# A minibinder against a putative gammaproteobacterial acyltransferase

Target, a putative acyltransferase from Gammaproteobacteria: MDTILELNEQFVKVLSPMDKSKLVRLIEMSAISVVIEEDDRIAGFLLAFTQGVKYESINYEWFNENYDSFLYIDRIVVSDQFQGKGVASTLYKLALNWATERSLLRVVAEIDVMPPNEPSLLFHQKMGFKEIELLTHNENKKVSLQELTIS

Starting binder, 68 residues: MDKFRKYLRELLKELKKLRKKGFKFYVIFNEDGAGRGKKKKKYMTDDELYRYLKRLLRDLEDDDDDFQ

Co-folded model of the target and the binder:
Amino acid sequence: MDTILELNEQFVKVLSPMDKSKLVRLIEMSAISVVIEEDDRIAGFLLAFTQGVKYESINYEWFNENYDSFLYIDRIVVSDQFQGKGVASTLYKLALNWATERSLLRVVAEIDVMPPNEPSLLFHQKMGFKEIELLTHNENKKVSLQELTIS
Amino acid sequence: MDKFRKYLRELLKELKKLRKKGFKFYVIFNEDGAGRGKKKKKYMTDDELYRYLKRLLRDLEDDDDDFQ
């Protein structure tokens, strides 16, 4: 069974052809991607990349230039109807377990602080993430680069 | 190793809880060094993932002569 195509097709059903093609490329570049379903509905998903891939993101590139060993959490998305059920926590722990099993040194992420993403900031603080850098991308966009050391 | 066992126990506890509520998990990940420079993808269905993680925890705890 072509399981990668099956997971892509679940995501792609709600996206335009251009978005579908981009998502397939992201999953192919990812080190781990996870989907959680309930009753054939997508409850949430995660995409993460290790060091050394050609992912065009200024935040990823900062980590890739500064660290040799990491899992970069690109996105964790939880469907509105599944909020507050532990989906995001479980997605994160699956990624953390994967990174630990492979002896990566850290898990890293970026969190918006301007405009503020208070739920994500609190979530990452609870998980034990620490801010290591603050980047200003433009007058309206500032992000906190954060790390969880796992070794 | 203590961190790994802690993370794995917490993960399994949450997975068990969500699975009882009807949630299913699907994972695609890079398989570690298969001797080629190219990454190979591995897919696990919900049951495969859960069994894999339980076995992993069991193997780690068997080294301590303690299954709980």

The site spans a target strand, A31 to E38, and a neighboring helix that includes S89 to R102. The binder's strand 1 pairs with the target strand through backbone hydrogen bonds, while its helices 1 and 2 rest against the target helix. All structures and changes in binding described here come from computation, not measurement.

## Helix 1 and the paired strands

Round 1 combines L8Y, E14Q and F29M, and predicted binding to the target is much worse. No reliable pose emerges, so the new contacts are unknown. Beforehand, binder L8 grazes target N97, E14 forms a salt bridge with target K93, and F29 lies against target I32 and W98. Glutamine lacks the charge for that bridge, but any of the edits could be responsible.

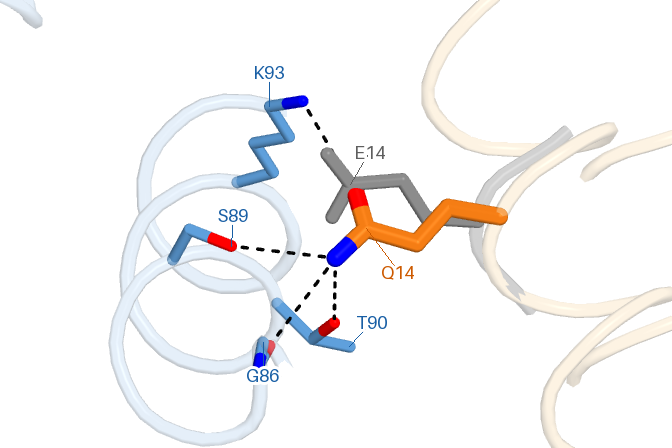
E14Q beside target S89, T90 and K93, with the old side chain gray, the new one orange and target residues blue. These views use one predicted model apiece and draw its polar contacts as dashes; the text goes by what most predictions agree on, which may be fewer bonds.

In round 2, the binder bearing K24Q and Y43V is predicted to engage the target less tightly than the starting design does. Q24 keeps the backbone hydrogen bond to target E37, but the small V43 loses the tyrosine's contact with target T3. Removing a positive charge near an acidic residue may also cost something.

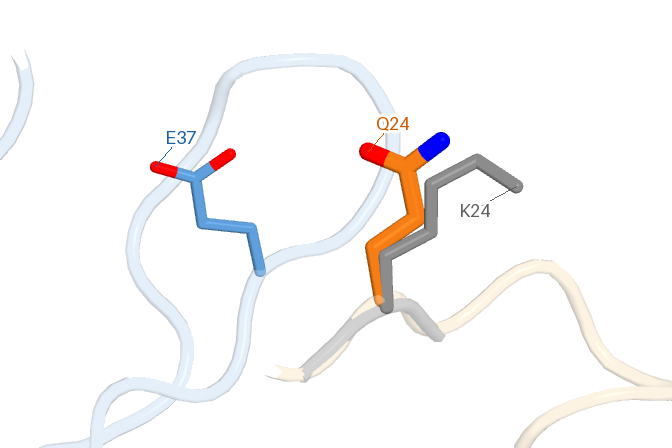
K24Q beside target E37.

Round 3's variant, with K21R, F23Y and K41D, binds worse in the model. Binder R21 only brushes target E38 and K85, and Y23 keeps the phenylalanine's contacts. The clearest loss is at binder position 41, where lysine donates hydrogen bonds to the backbone of target I27, E28 and S30. Aspartate is shorter, negative and unable to donate them.

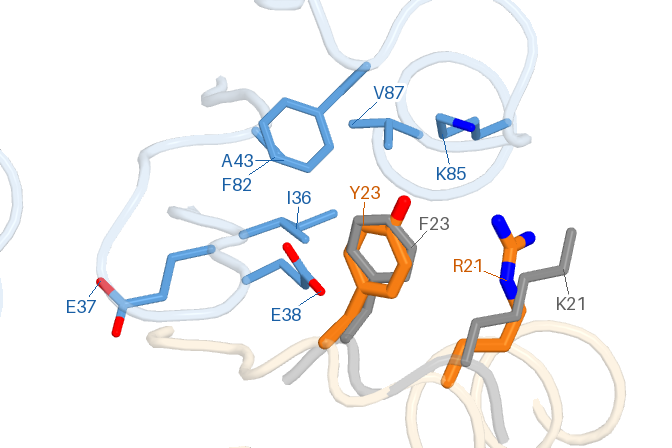
F23Y and K21R near target I36, E38, F82 and K85.

Under round 4's L11M and Y26I, computed binding is far worse, with no dependable pose. In the starting design, binder L11 nestles against target K93, L94 and N97, while Y26 pairs with the V35 backbone and leans on E37. What the replacements do there cannot be read.

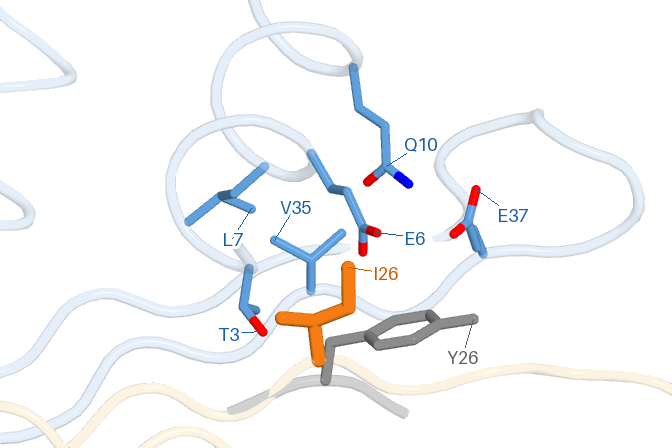
Y26I near target L7, V35 and E37.

In round 5, the binder bearing L11M and E14L is expected to hold the target less tightly than the best design so far. M11 keeps target K93 and L94 but loses N97. L14 rests on target T90, giving up the glutamate's hydrogen bonds to S89 and T90 and its salt bridge with K93. A hydrocarbon side chain seems a poor match for this polar patch.

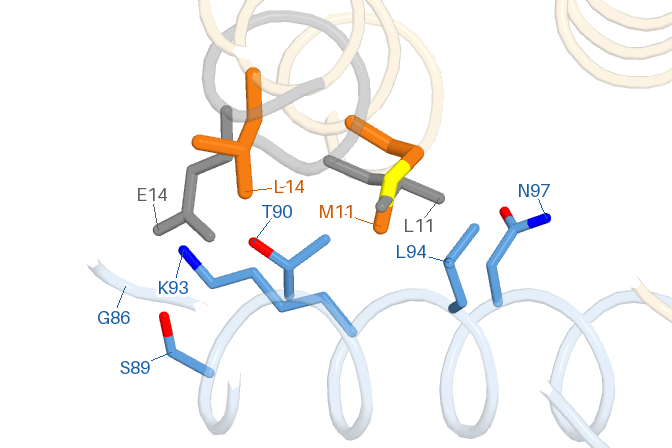
L11M and E14L along target S89, T90, K93, L94 and N97.

## Strand 1 and the region around target E37

Round 6's variant, Y26M with N30V, is predicted to bind worse. Both positions keep their backbone pairing. M26 adds packing on target V35, and V30 adds packing on target A31 and a backbone hydrogen bond to R102. The contacts do not explain the decline.

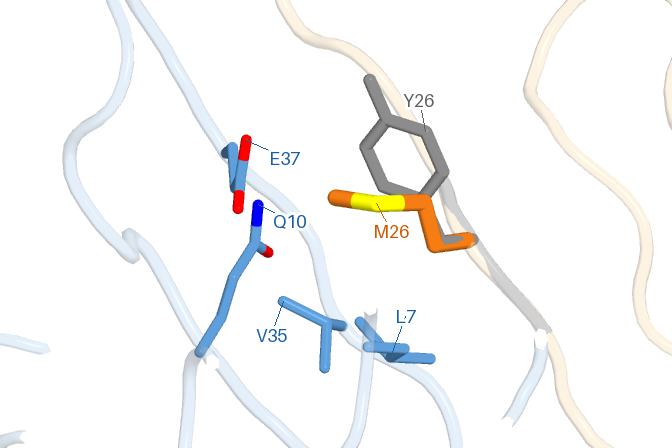
Y26M near target V35 and E37.

Under F23V and Y26N in round 7, modelled binding is far worse. The pose shifts, and binder position 26 pairs with target E37 instead of V35. Binder F23 had filled a patch formed by target I36, E38, A43 and F82, whereas valine only skims E38. Losing that bulk may help unseat the strand.

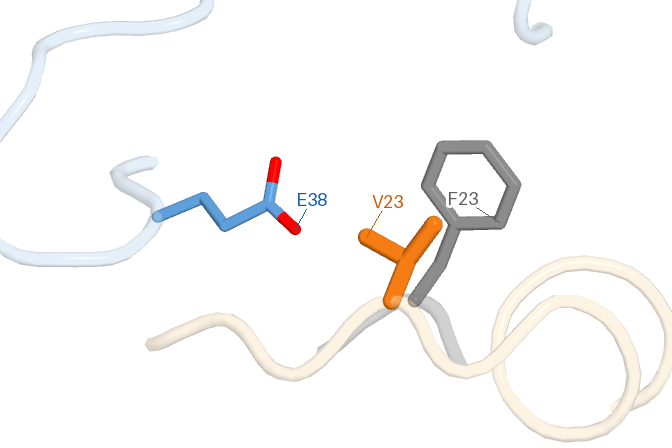
F23V near target E38, with the old binder laid onto the new pose.

In round 8, the binder bearing Y7E and Y26R is predicted to engage the target more tightly than the starting design does. R26 keeps the backbone bond to target V35 and replaces packing on E37 with a salt bridge. Binder E7 gives up most of the tyrosine's contact with target L96, while binder F4 gains N97. The new charge pair is a plausible source of the gain, though the edits are not tested apart. Both carry forward.

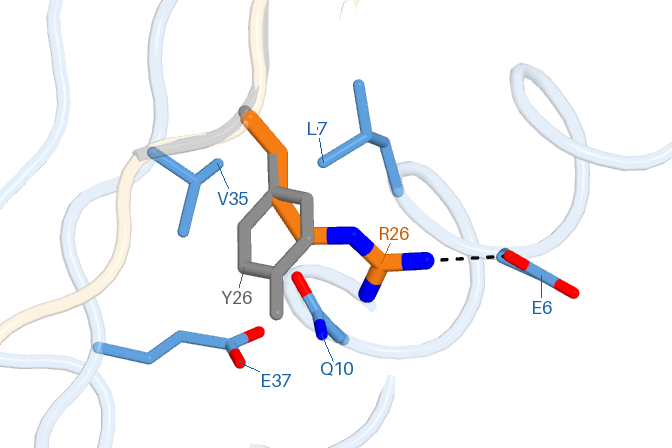
Y26R near target V35 and E37.

## The groove between the target's strand and helix

Round 9's variant, L11I with F25I, binds far worse by prediction. Binder F25 spans the groove, touching target I36 on the strand and T90 and L94 on the helix, but isoleucine reaches only I36. Binder I11 also loses target N97, and its branching near the backbone suits a helix less well than leucine does.

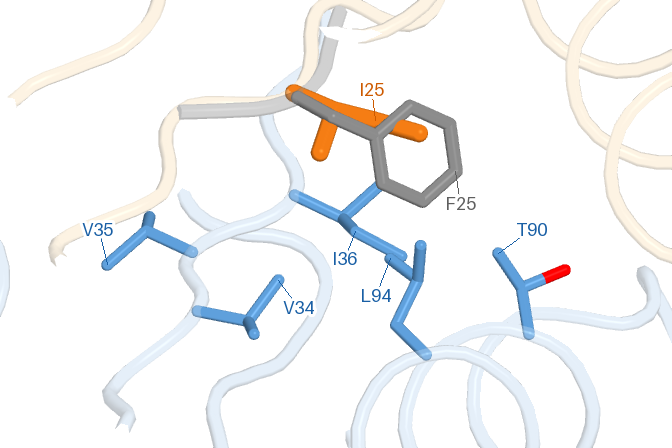
F25I among target I36, T90 and L94.

Under round 10's L8M, E10R and V27G, computed binding is worse. Binder M8, like the leucine, hardly meets target N97. R10 loses the glutamate's salt bridge to target K93 and puts a like charge nearby. G27 has no side chain to replace valine's packing on target I32 and V34, and probably loosens the strand as well.

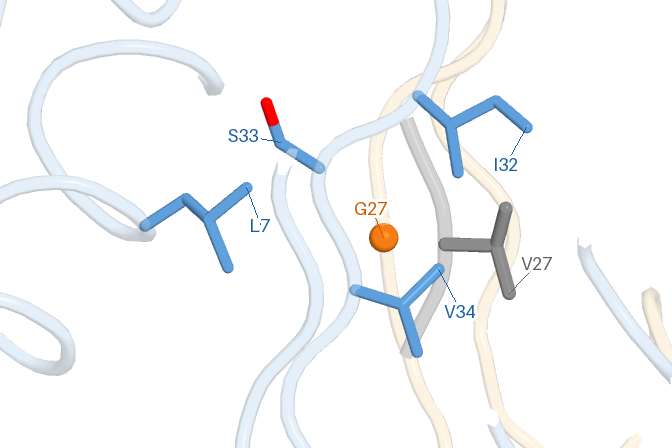
V27G near target I32, S33 and V34.

In round 11, the binder bearing F4L and F29M is expected to engage less tightly than the best design so far. Binder L4 keeps target T100 and trades N97 for E101, while M29 still touches target I32 and W98. Binder K41 also loses its bond to target I27. Flat rings may fit these surfaces better, although the contacts change little.

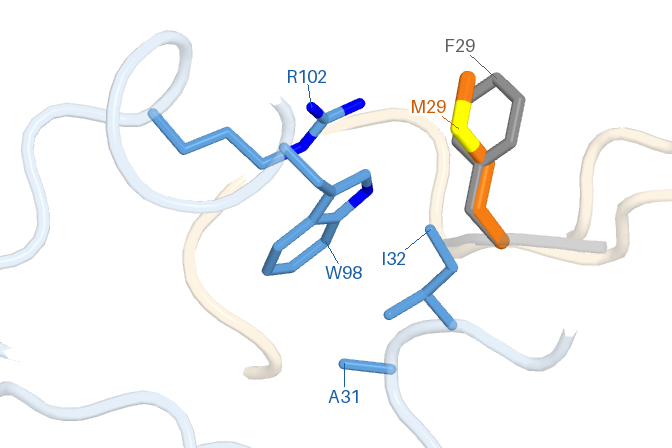
F29M near target I32 and W98.

Round 12's variant, with L11F, F23W and F25L, is predicted to bind much worse. Binder W23 leaves target A43 and F82 for K85, V87 and T90, and F11 exchanges N97 for T90. L25, like the earlier isoleucine, touches only target I36. Binder E14 loses its hydrogen bond to T90, suggesting that the larger rings disturb their neighbors without making up for the smaller residue at 25.

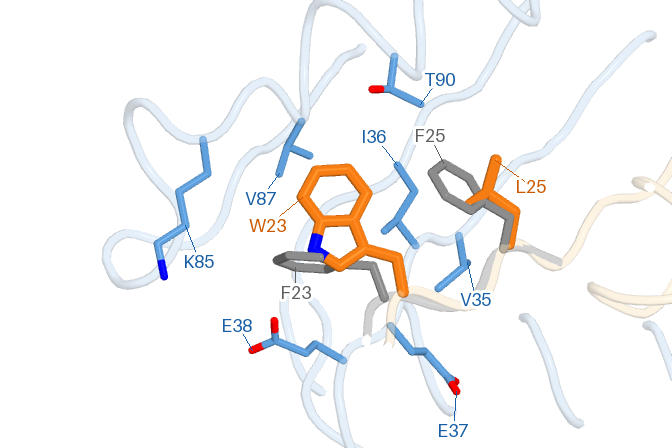
F23W and F25L near target I36, E38, V87 and T90.

## Along the target helix

Under L18Y, N30T and Y52N in round 13, predicted binding is far worse, and the pose is too uncertain to interpret. Before the edits, binder L18 sits on target T90, N30 pairs with A31, and Y52 both packs against and hydrogen-bonds to E101. Tyrosine could crowd position 18, and asparagine may be too short at 52.

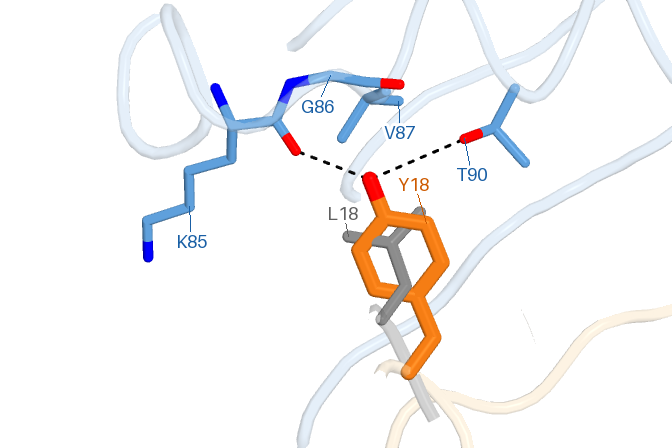
L18Y near target K85, V87 and T90.

In round 14, the binder bearing E14Y and L49M is modelled as engaging less tightly than the best design so far. Y14 lies against target S89 and K93 but makes none of the glutamate's polar bonds, echoing E14L. Binder M49 retains little of leucine's contact with target L94.

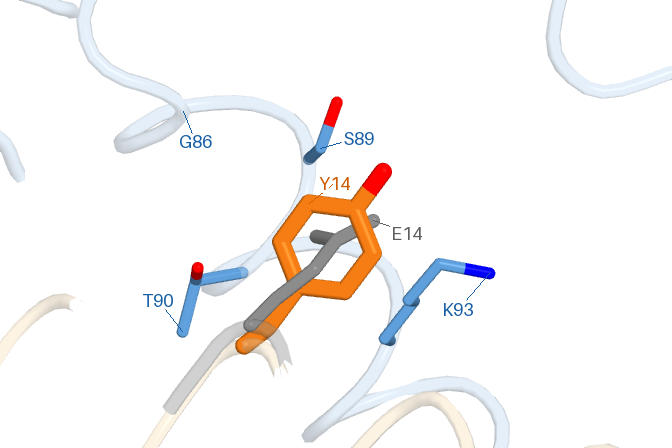
E14Y beside target S89, T90 and K93.

Round 15's variant, E10Y with Y52N, is predicted to bind far worse and yields no trustworthy pose. The edits remove the charge that pairs with target K93 and the ring that rests on target E101. Both variants containing Y52N lack a reliable pose, which casts suspicion on that edit without isolating it.

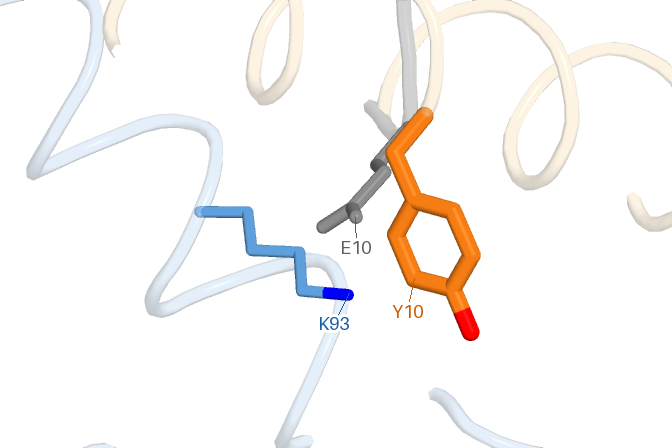
E10Y near target K93.

## Strand 1 and the start of helix 1

Under round 16's F4H, K24R and F29Y, computed binding is better. Binder H4 stays on target T100 and turns packing against N97 into a hydrogen bond, though binder L11 loses its own contact with N97. R24 keeps the backbone bond to target E37, and Y29 keeps I32 and W98. These edits preserve ring shape or charge, and the new hydrogen bond may help, but the credit cannot be divided. All three carry forward.

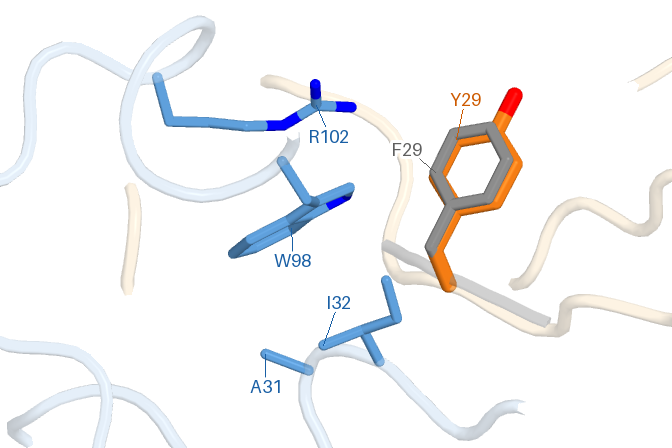
F29Y near target I32, W98 and R102.

In round 17, the binder bearing R26A and I28T is predicted to engage less tightly than the best design so far. Backbone pairing with target V35 and S33 survives. However, A26 loses the salt bridge to target E37, and the smaller, polar T28 loses packing on target I27. Strand pairing alone appears insufficient to preserve the predicted affinity.

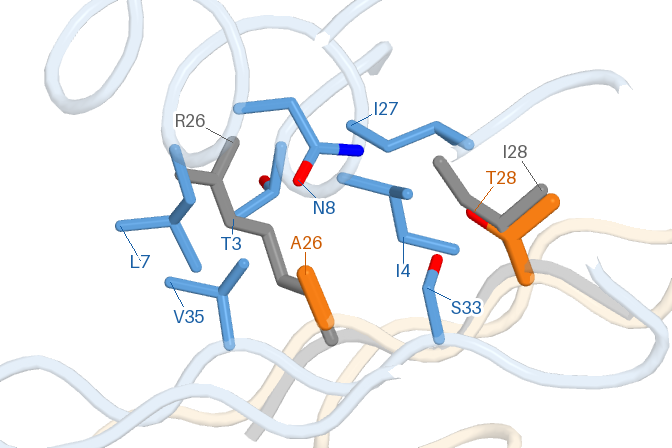
R26A and I28T near target L7, I27, S33 and V35.

## What the target wants

The best design overall comes from round 16 and carries F4H, Y7E, K24R, Y26R and F29Y. It is predicted to bind far better than the starting design, with a confidently modelled interface.

Final binder: MDKHRKELRELLKELKKLRKKGFRFRVIYNEDGAGRGKKKKKYMTDDELYRYLKRLLRDLEDDDDDFQ

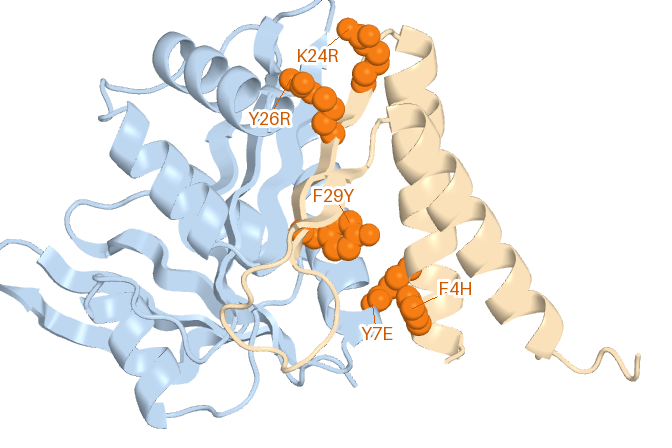
The final complex, with the target pale blue, the binder pale orange and side chains that differ from the start as orange spheres.

The predictions favor a binder strand that pairs along target A31 to E37 and fills the adjacent groove: phenylalanine at binder 23 and 25, valine at 27, isoleucine at 28 and an aromatic ring at 29. Leucines at binder 11, 15, 18 and 49 cover target T90 and L94.

Around this core, they favor matched polar groups: binder R26 opposite target E37, glutamates at binder 10 and 14 near target K93, and binder K41 reaching the backbone around target E28. Binder H4 and Y52 supply hydrogen-bonding rings for target N97 and E101.

Because every edit came with others, these preferences are inferences. The predictions argue against shrinking binder residues 23, 25, 27 or 52, enlarging the groove residues indiscriminately, replacing L11, and removing or reversing the charges at binder 10, 14, 26 and 41.